# Tuning a minibinder against MPN domain-containing protein

The target is MPN domain-containing protein.

Target sequence: MVVRDDLGRYSFRGKQTEQDILGVAEDILLRRLDRLGTMTSPTESAAFLRMRLAHLPHEEFHAVWLDNRHRVLTVESVARGTIDSATIHVREVVKSALRWNAAAVIFAHNHPSGDAEPSSADRAITRQLKEALTLVEVRVLDHIVVANGGTVSLAQRGWC

Starting minibinder: SAEIVREYKLIIEDFQPLIDILSQNIKDAKENGDSKESIQSLQRLRSVITNLADEMREYIRKEEQ

The two are predicted to dock like this:
Amino acid sequence: MVVRDDLGRYSFRGKQTEQDILGVAEDILLRRLDRLGTMTSPTESAAFLRMRLAHLPHEEFHAVWLDNRHRVLTVESVARGTIDSATIHVREVVKSALRWNAAAVIFAHNHPSGDAEPSSADRAITRQLKEALTLVEVRVLDHIVVANGGTVSLAQRGWC
Amino acid sequence: SAEIVREYKLIIEDFQPLIDILSQNIKDAKENGDSKESIQSLQRLRSVITNLADEMREYIRKEEQ
Repeated sequence: MVVRDDLGRYSFRGKQTEQDILGVAEDILLRRLDRLGTMTSPTESAAFLRMRLAHLPHEEFHAVWLDNRHRVLTVESVARGTIDSATIHVREVVKSALRWNAAAVIFAHNHPSGDAEPSSADRAITRQLKEALTLVEVRVLDHIVVANGGTVSLAQRGWC
Repeated sequence: SAEIVREYKLIIEDFQPLIDILSQNIKDAKENGDSKESIQSLQRLRSVITNLADEMREYIRKEEQ
């Protein structure tokens, strides 16, 4: 069991599963980095997203839904498996953006292979999502590719 | 900045108990004969946490020069 004090510090009672530990680590990052307003920069969002995705043995595609002040509303797993138009359904992503009343989003997925270089499919789906979300006034701030050795920001490459 | 350094120090402090728990869980899993895949999953998570803490320490070191 995990207990958080008034200062946001964690203590642990009994046995913790891998998922419990991951959840605490994600919460530590989300709360402290979000307080600094850093979830909008590639460097700081990369730390949170590496925690969420870097350990996975398969590809997952996630959306970090943000409000007008770029604070995190929620983090949602959008798809599991190879990232392309067959696994990412743009209309479902638009529905989620509206359901969460998002103003902006950061997308992320992992490459279990260890190479964070975005594929042509990664770039194409990012462009498609940005076009669709722009029509409903949701800004795609970045797409972060996560691998064991590091991350790549499509926005920093000029591809987002 | 001093604000980022302060928050990174707090994150590093909060990460240490997680690293310690994972290290013990890995030790226990090996002694119990748990699957190689299960042990590797724990090792991957510990690696992610320690790597992030190390990067934050490097940032702090550069800022305090």

Every structure and binding outcome here comes from computational prediction rather than measurement.

## 1. Ile11→Ala

The first candidate shortens Ile11, which sits on the binder's first helix and nestles against the target's Ile28, Leu29, Arg32 and Leu33. Predicted affinity worsens, so the starting design remains the incumbent, the best so far.

Alanine only grazes the target's Ile28 and Arg32 and reaches neither leucine. Its lone methyl group probably leaves this largely nonpolar patch underfilled.

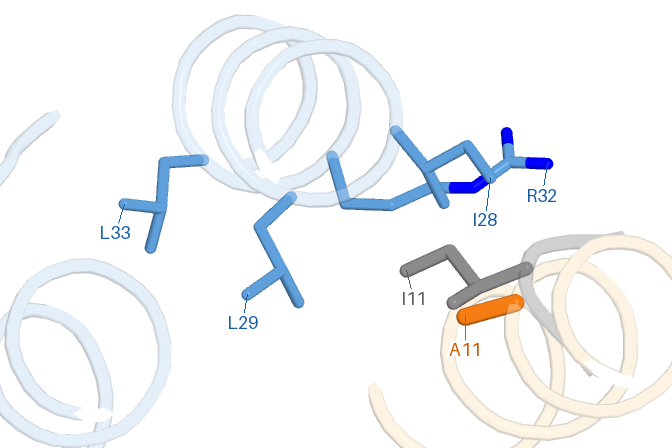
Ile11→Ala, with the old side chain in gray, the new one in orange, and target residues Ile28, Leu29, Arg32 and Leu33 in blue. Each close-up shows one of several predicted models, with close polar atoms joined by dashes; the text counts only contacts that most of the models share.

## 2. Tyr8→Glu and Leu22→Val

Both swaps fall on the first helix, where Tyr8 brushes the target's Leu33 and Glu44, and Leu22 rests on the target's Ile21. Together they severely impair predicted binding and are dropped.

No reliable bound arrangement emerges. Glutamate might repel the target's Glu44, and valine might be too short for its partner, but neither swap can be singled out.

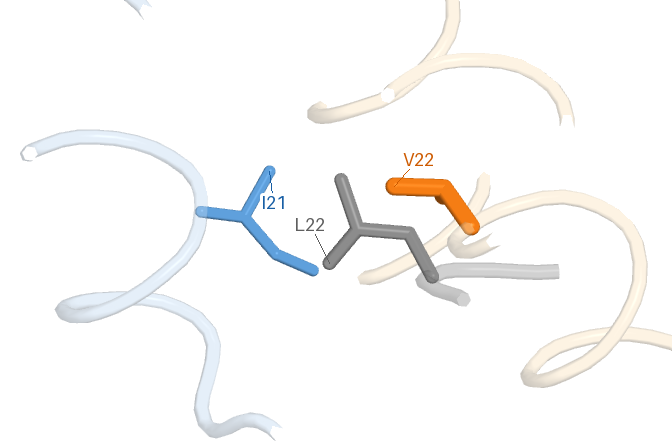
Leu22→Val beside the target's Ile21.

## 3. Leu52→Trp

On the binder's second helix, Leu52 lies against the target's Ala47, Arg50 and Met51. The computed verdict on tryptophan is strongly destabilizing for binding, so leucine stays.

Trp52 keeps the target's Ala47 and reaches Leu29, but gives up Arg50 and Met51. Other contacts slip too, including that of binder Phe15 with target Met51. The bulky ring seems to disturb the fit well beyond its own site.

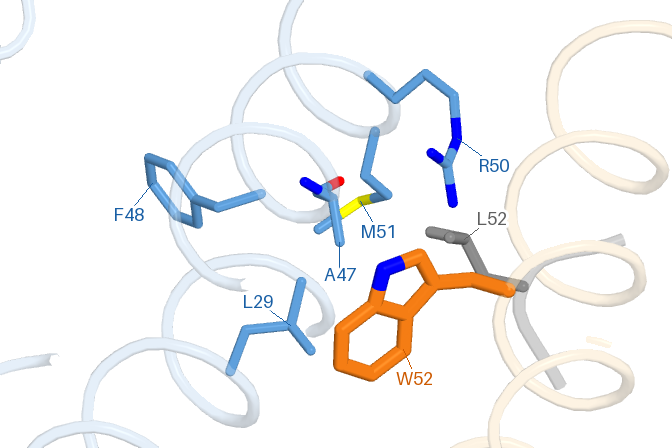
Leu52→Trp among the target's Leu29, Ala47, Phe48, Arg50 and Met51.

## 4. Ile11→Val

This swap trims one carbon from the binder side chain that meets the target's Ile28, Leu29, Arg32 and Leu33. Modeling suggests that the binder retains its affinity, and the incumbent stands.

Valine loses the target's leucines but still sits snugly on Ile28 and Arg32, which alanine only skims. That remaining packing may be what this position needs.

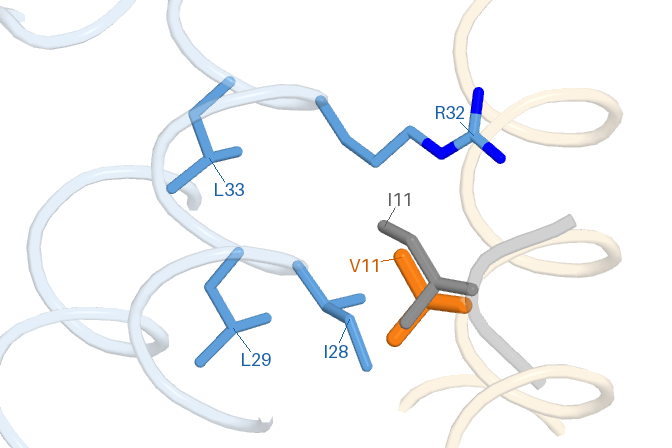
Ile11→Val facing the target's Ile28, Leu29, Arg32 and Leu33.

## 5. Phe15→Ile and Val48→Gly

Binder Phe15 contacts the target's Ala25, Ile28, Leu29 and Met51, while Val48, on the second helix, covers the target's Met51 and Ala54. If both swaps are made, binding is predicted to be far poorer, and neither is kept.

The binder cannot be placed with confidence. Both swaps remove nonpolar surface, and glycine also tends to loosen helices, so either or both could be responsible.

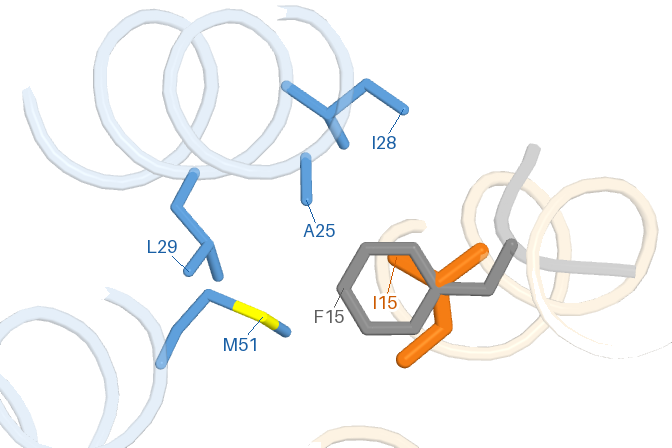
Phe15→Ile with the target's Ala25, Ile28, Leu29 and Met51.

## 6. Tyr8→Leu and Leu18→Gly

Binder Tyr8 makes only glancing contact with the target's Leu33 and Glu44, whereas binder Leu18 is tucked against the target's Phe12, Ile21, Val24 and Ala25. In terms of predicted binding, this pair is a long step backward from the incumbent and is discarded.

Again there is no dependable model of the complex. Stripping away the Leu18 side chain is a plausible cause, although Tyr8 changes both here and in candidate 2 and may matter more than its contacts suggest.

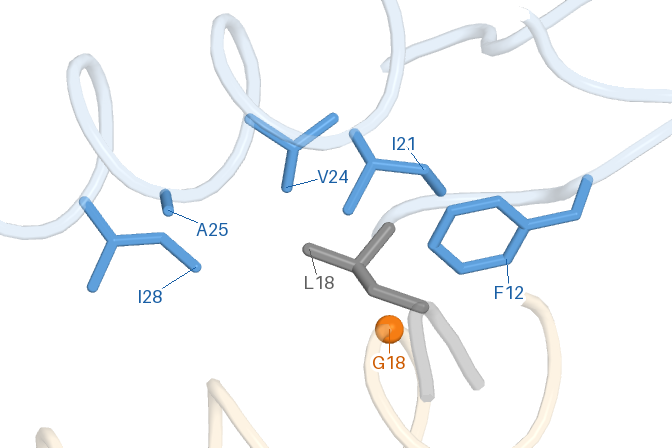
Leu18→Gly with the target's Phe12, Ile21, Val24, Ala25 and Ile28.

## 7. Glu55→Lys

This candidate reverses the charge of Glu55, a second-helix residue that forms a salt bridge with the target's Arg50. Predicted affinity falls sharply, and glutamate stays.

Lys55 puts a positive charge close to that arginine, probably turning attraction into repulsion. Binder Asn25 also loses its hydrogen bond to the backbone of target Gln16, and binder Val48 leaves target Ala54.

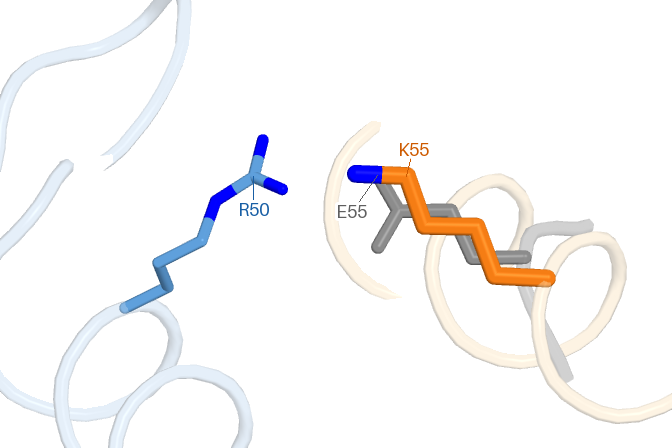
Glu55→Lys next to the target's Arg50.

## 8. Leu10→Phe

Leu10, on the first helix, leans on the target's Arg32. Putting an aromatic ring here doesn't appreciably move predicted binding, so the incumbent holds.

Phe10 leans on the same arginine and finds no new partner. Either side chain apparently covers it well enough.

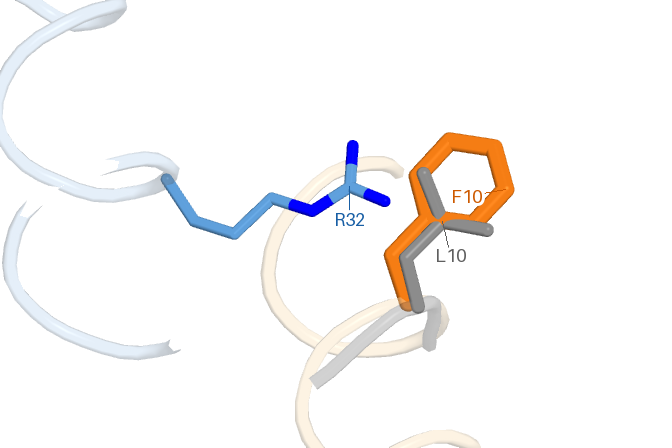
Leu10→Phe against the target's Arg32.

## 9. Ile4→Met

Near the start of the first helix, Ile4 just reaches the target's Leu36. The computed verdict on methionine is neutral for binding, and the swap is not adopted.

Met4 settles against the target's Leu36 and Glu44. The added contact seems to count for little, perhaps because an uncharged side chain does not complement glutamate.

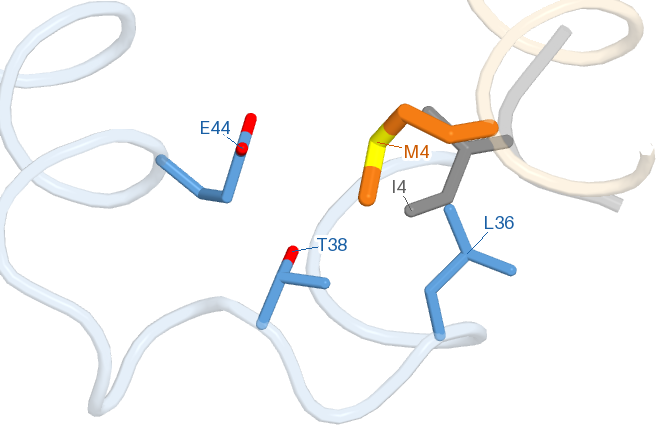
Ile4→Met near the target's Leu36, Thr38 and Glu44.

## 10. Ile4→Lys and Asp14→Glu

Binder Ile4 grazes the target's Leu36. Farther along the helix, Asp14 touches the target's Ile28 and forms a salt bridge with its Arg32. Modeling suggests that with both swaps the binder gains affinity, and this candidate becomes the incumbent.

Lys4 lies along the target's Leu36 and pairs with its Glu44. The longer Glu14 keeps aspartate's contacts and adds a salt bridge to the target's Arg31. Better charge pairing is the likely reason, though the gain cannot be assigned to either swap alone.

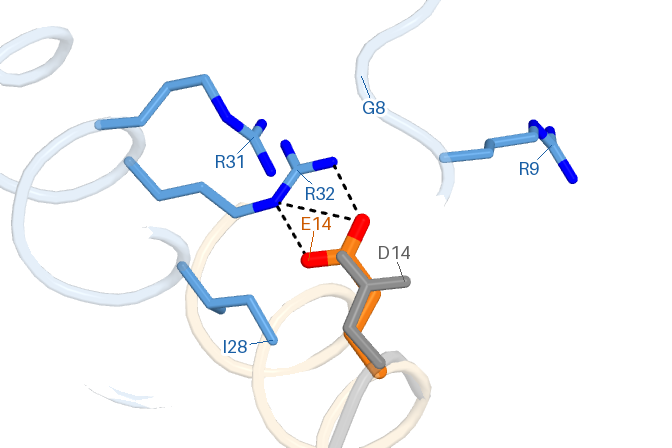
Asp14→Glu with nearby target residues, including Ile28, Arg31 and Arg32.

## 11. Glu55→Lys

In the new incumbent, Glu55 still pairs with the target's Arg50. If lysine is introduced in this background, binding is expected to be poorer, so the swap is rejected.

Lys55 hardly meets the arginine. Binder Leu52 loses its hold on that residue too, and the bridge from binder Lys4 to target Glu44 disappears. Losses in both backgrounds suggest that the target's Arg50 favors an acidic partner.

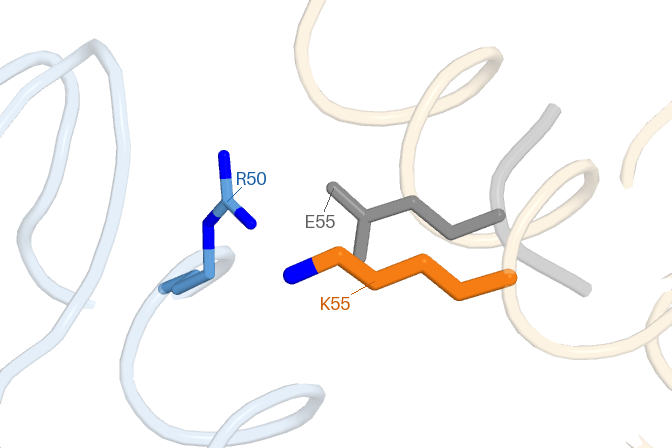
Glu55→Lys and the target's Arg50.

## 12. Lys4→Ile and Glu7→Ala

Binder Lys4 pairs with the target's Glu44, binder Glu7 pairs with the target's Arg32 and Arg35, and both touch its Leu36. In terms of predicted binding, replacing them is neither a gain nor a loss, and the incumbent keeps both.

Ile4 and Ala7 make only faint contacts, while binder Tyr8 now presses on target Leu33. The lost salt bridges may be dispensable, or that new packing may compensate. This hints that Glu14 matters in candidate 10, but the accompanying Glu7 swap prevents a clean test.

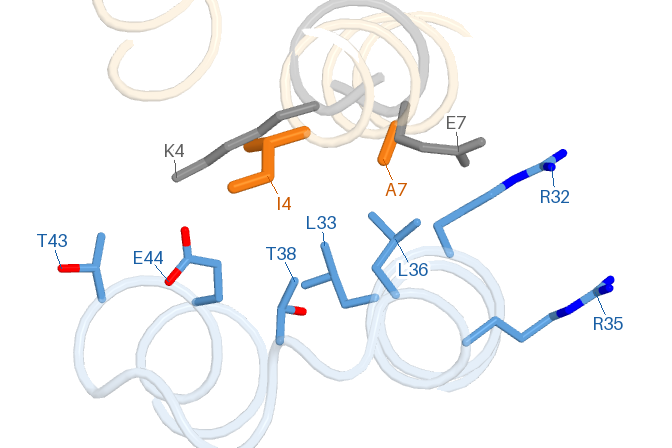
Lys4→Ile and Glu7→Ala with target residues including Arg32, Leu33, Arg35, Leu36 and Glu44.

## 13. Ser41→Lys and Leu42→Ile

These second-helix neighbors both meet the target's Glu18, Ser41 through a hydrogen bond and Leu42 through packing. Swapping them leaves predicted binding about where it was, and the incumbent is unchanged.

Lys41 only brushes the glutamate, while Ile42 stays against it and binder Leu45 joins in. The serine's hydrogen bond appears replaceable.

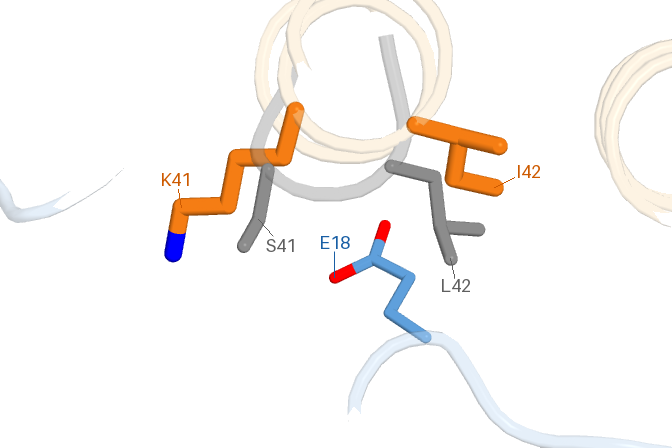
Ser41→Lys and Leu42→Ile around the target's Glu18.

## 14. Ser41→Lys and Arg61→Lys

Binder Ser41 hydrogen-bonds to the target's Glu18, while Arg61, late in the second helix, has no lasting contact with the target. Lysines at both positions make little difference to predicted binding and are not carried forward.

This time Lys41 forms a salt bridge with the glutamate, and Lys61 stays clear of the interface. Losses elsewhere, including binder Leu45's contact with target Leu22, may offset the new bridge.

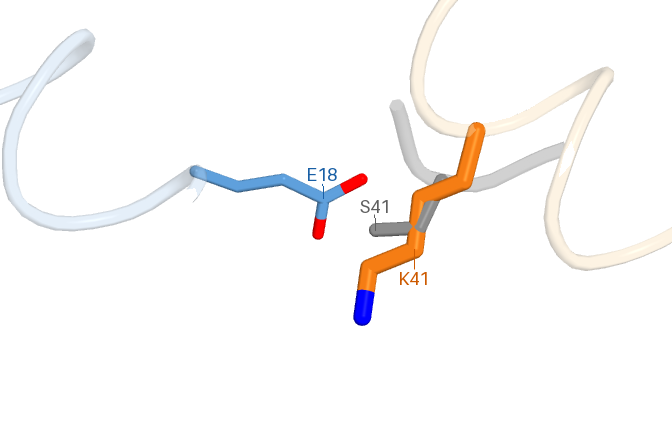
Ser41→Lys beside the target's Glu18.

## 15. Ile49→Met

Midway along the second helix, Ile49 rests on the target's Met51. The computed verdict on methionine is stabilizing for binding, so Met49 joins Lys4 and Glu14 in a new incumbent.

Met49 keeps the old contact and extends to the target's Ala25. Nearby, binder Leu45 gains the target's Met51 and His55, and binder Ser47 hydrogen-bonds to target Asn148. A longer, unbranched side chain probably fills this nonpolar space better and lets the helix seat more fully.

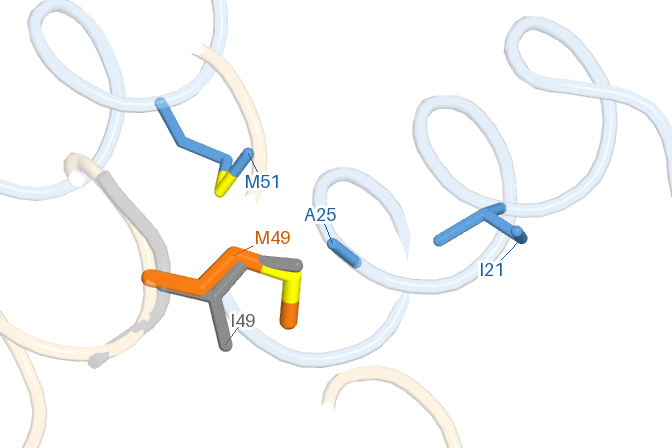
Ile49→Met among the target's Ile21, Ala25 and Met51.

## 16. Leu18→Val and Asp28→Thr

On the first helix, Leu18 meets the target's Phe12, Ile21, Val24 and Ala25, and Asp28 forms a salt bridge with the target's Lys15. Modeling suggests that affinity holds after both swaps, so the incumbent stays.

Val18 keeps only the target's Phe12, Thr28 has no steady partner, and binder Phe15 loses target Ala25. The contacts do not explain why this costs so little.

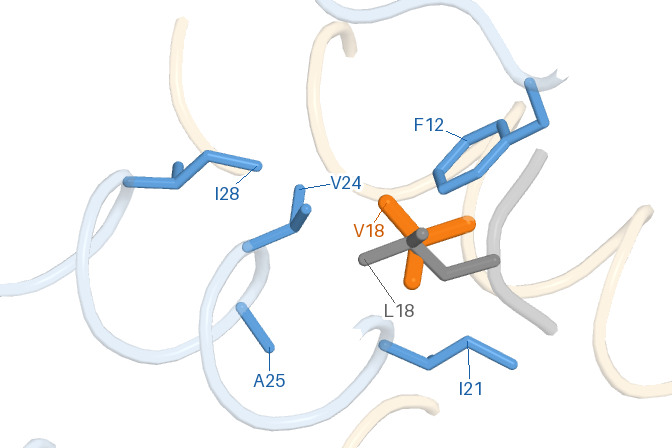
Leu18→Val with the target's Phe12, Ile21, Val24, Ala25 and Ile28.

## 17. Ser41→Lys

Here binder Ser41, the hydrogen-bond partner of target Glu18, changes on its own. If lysine takes its place, binding is predicted to be comparable, and serine is retained.

Lys41 lies against the glutamate and forms a salt bridge, but other contacts fade, including the bond from binder Ser47 to target Asn148. Bridge or no bridge, no candidate with this lysine gains, perhaps because it merely trades one modest interaction for another.

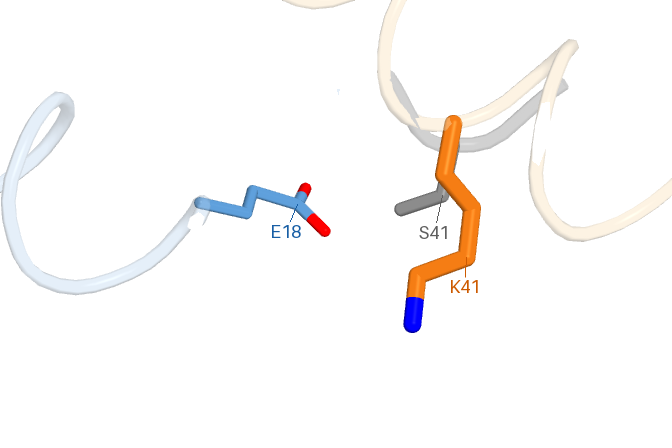
Ser41→Lys facing the target's Glu18.

## What this target wants from a binder

The best design overall carries Ile4→Lys, Asp14→Glu and Ile49→Met. It is predicted to bind better than the starting design, with a confidently modeled interface.

Final sequence: SAEKVREYKLIIEEFQPLIDILSQNIKDAKENGDSKESIQSLQRLRSVMTNLADEMREYIRKEEQ

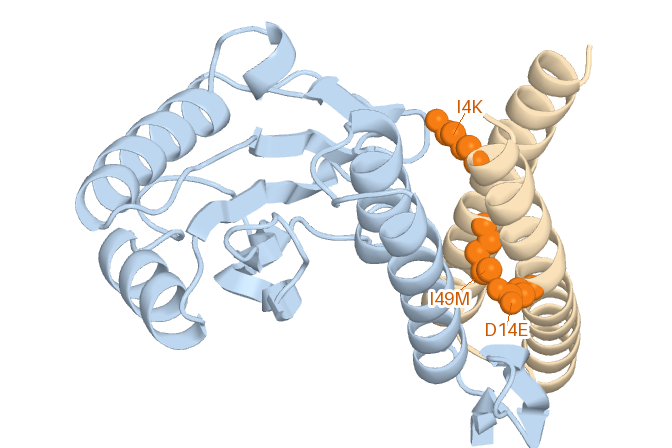
The final complex, with the target in pale blue, the binder in pale orange and side chains that differ from the start as orange spheres.

The predictions favor a well-fitted nonpolar face spanning both binder helices. Ile11, Phe15 and Leu18 cover the target helix that includes Ile21 through Leu33, while binder Leu45, Val48, Met49 and Leu52 gather around the target's Met51. Size matters: binder position 11 accepts isoleucine or valine, position 49 does better with methionine than isoleucine, and position 52 much prefers leucine to tryptophan. Position 18 tolerates valine, at least alongside Asp28→Thr.

Around that face, the predictions favor acidic side chains opposite the target's arginines. The clearest case is binder Glu55 with target Arg50. Binder Glu14, by the target's Arg31 and Arg32, helps when introduced together with Lys4, opposite the target's Glu44. An added salt bridge is no guarantee, however, as lysine at binder position 41 shows.

In the binder, the predictions argue against alanine at 11, tryptophan at 52 and lysine at 55. They also advise caution with glycine at 18 or 48, smaller side chains at 15 or 22, and replacing Tyr8, although those large losses all come from paired swaps whose separate effects are unknown.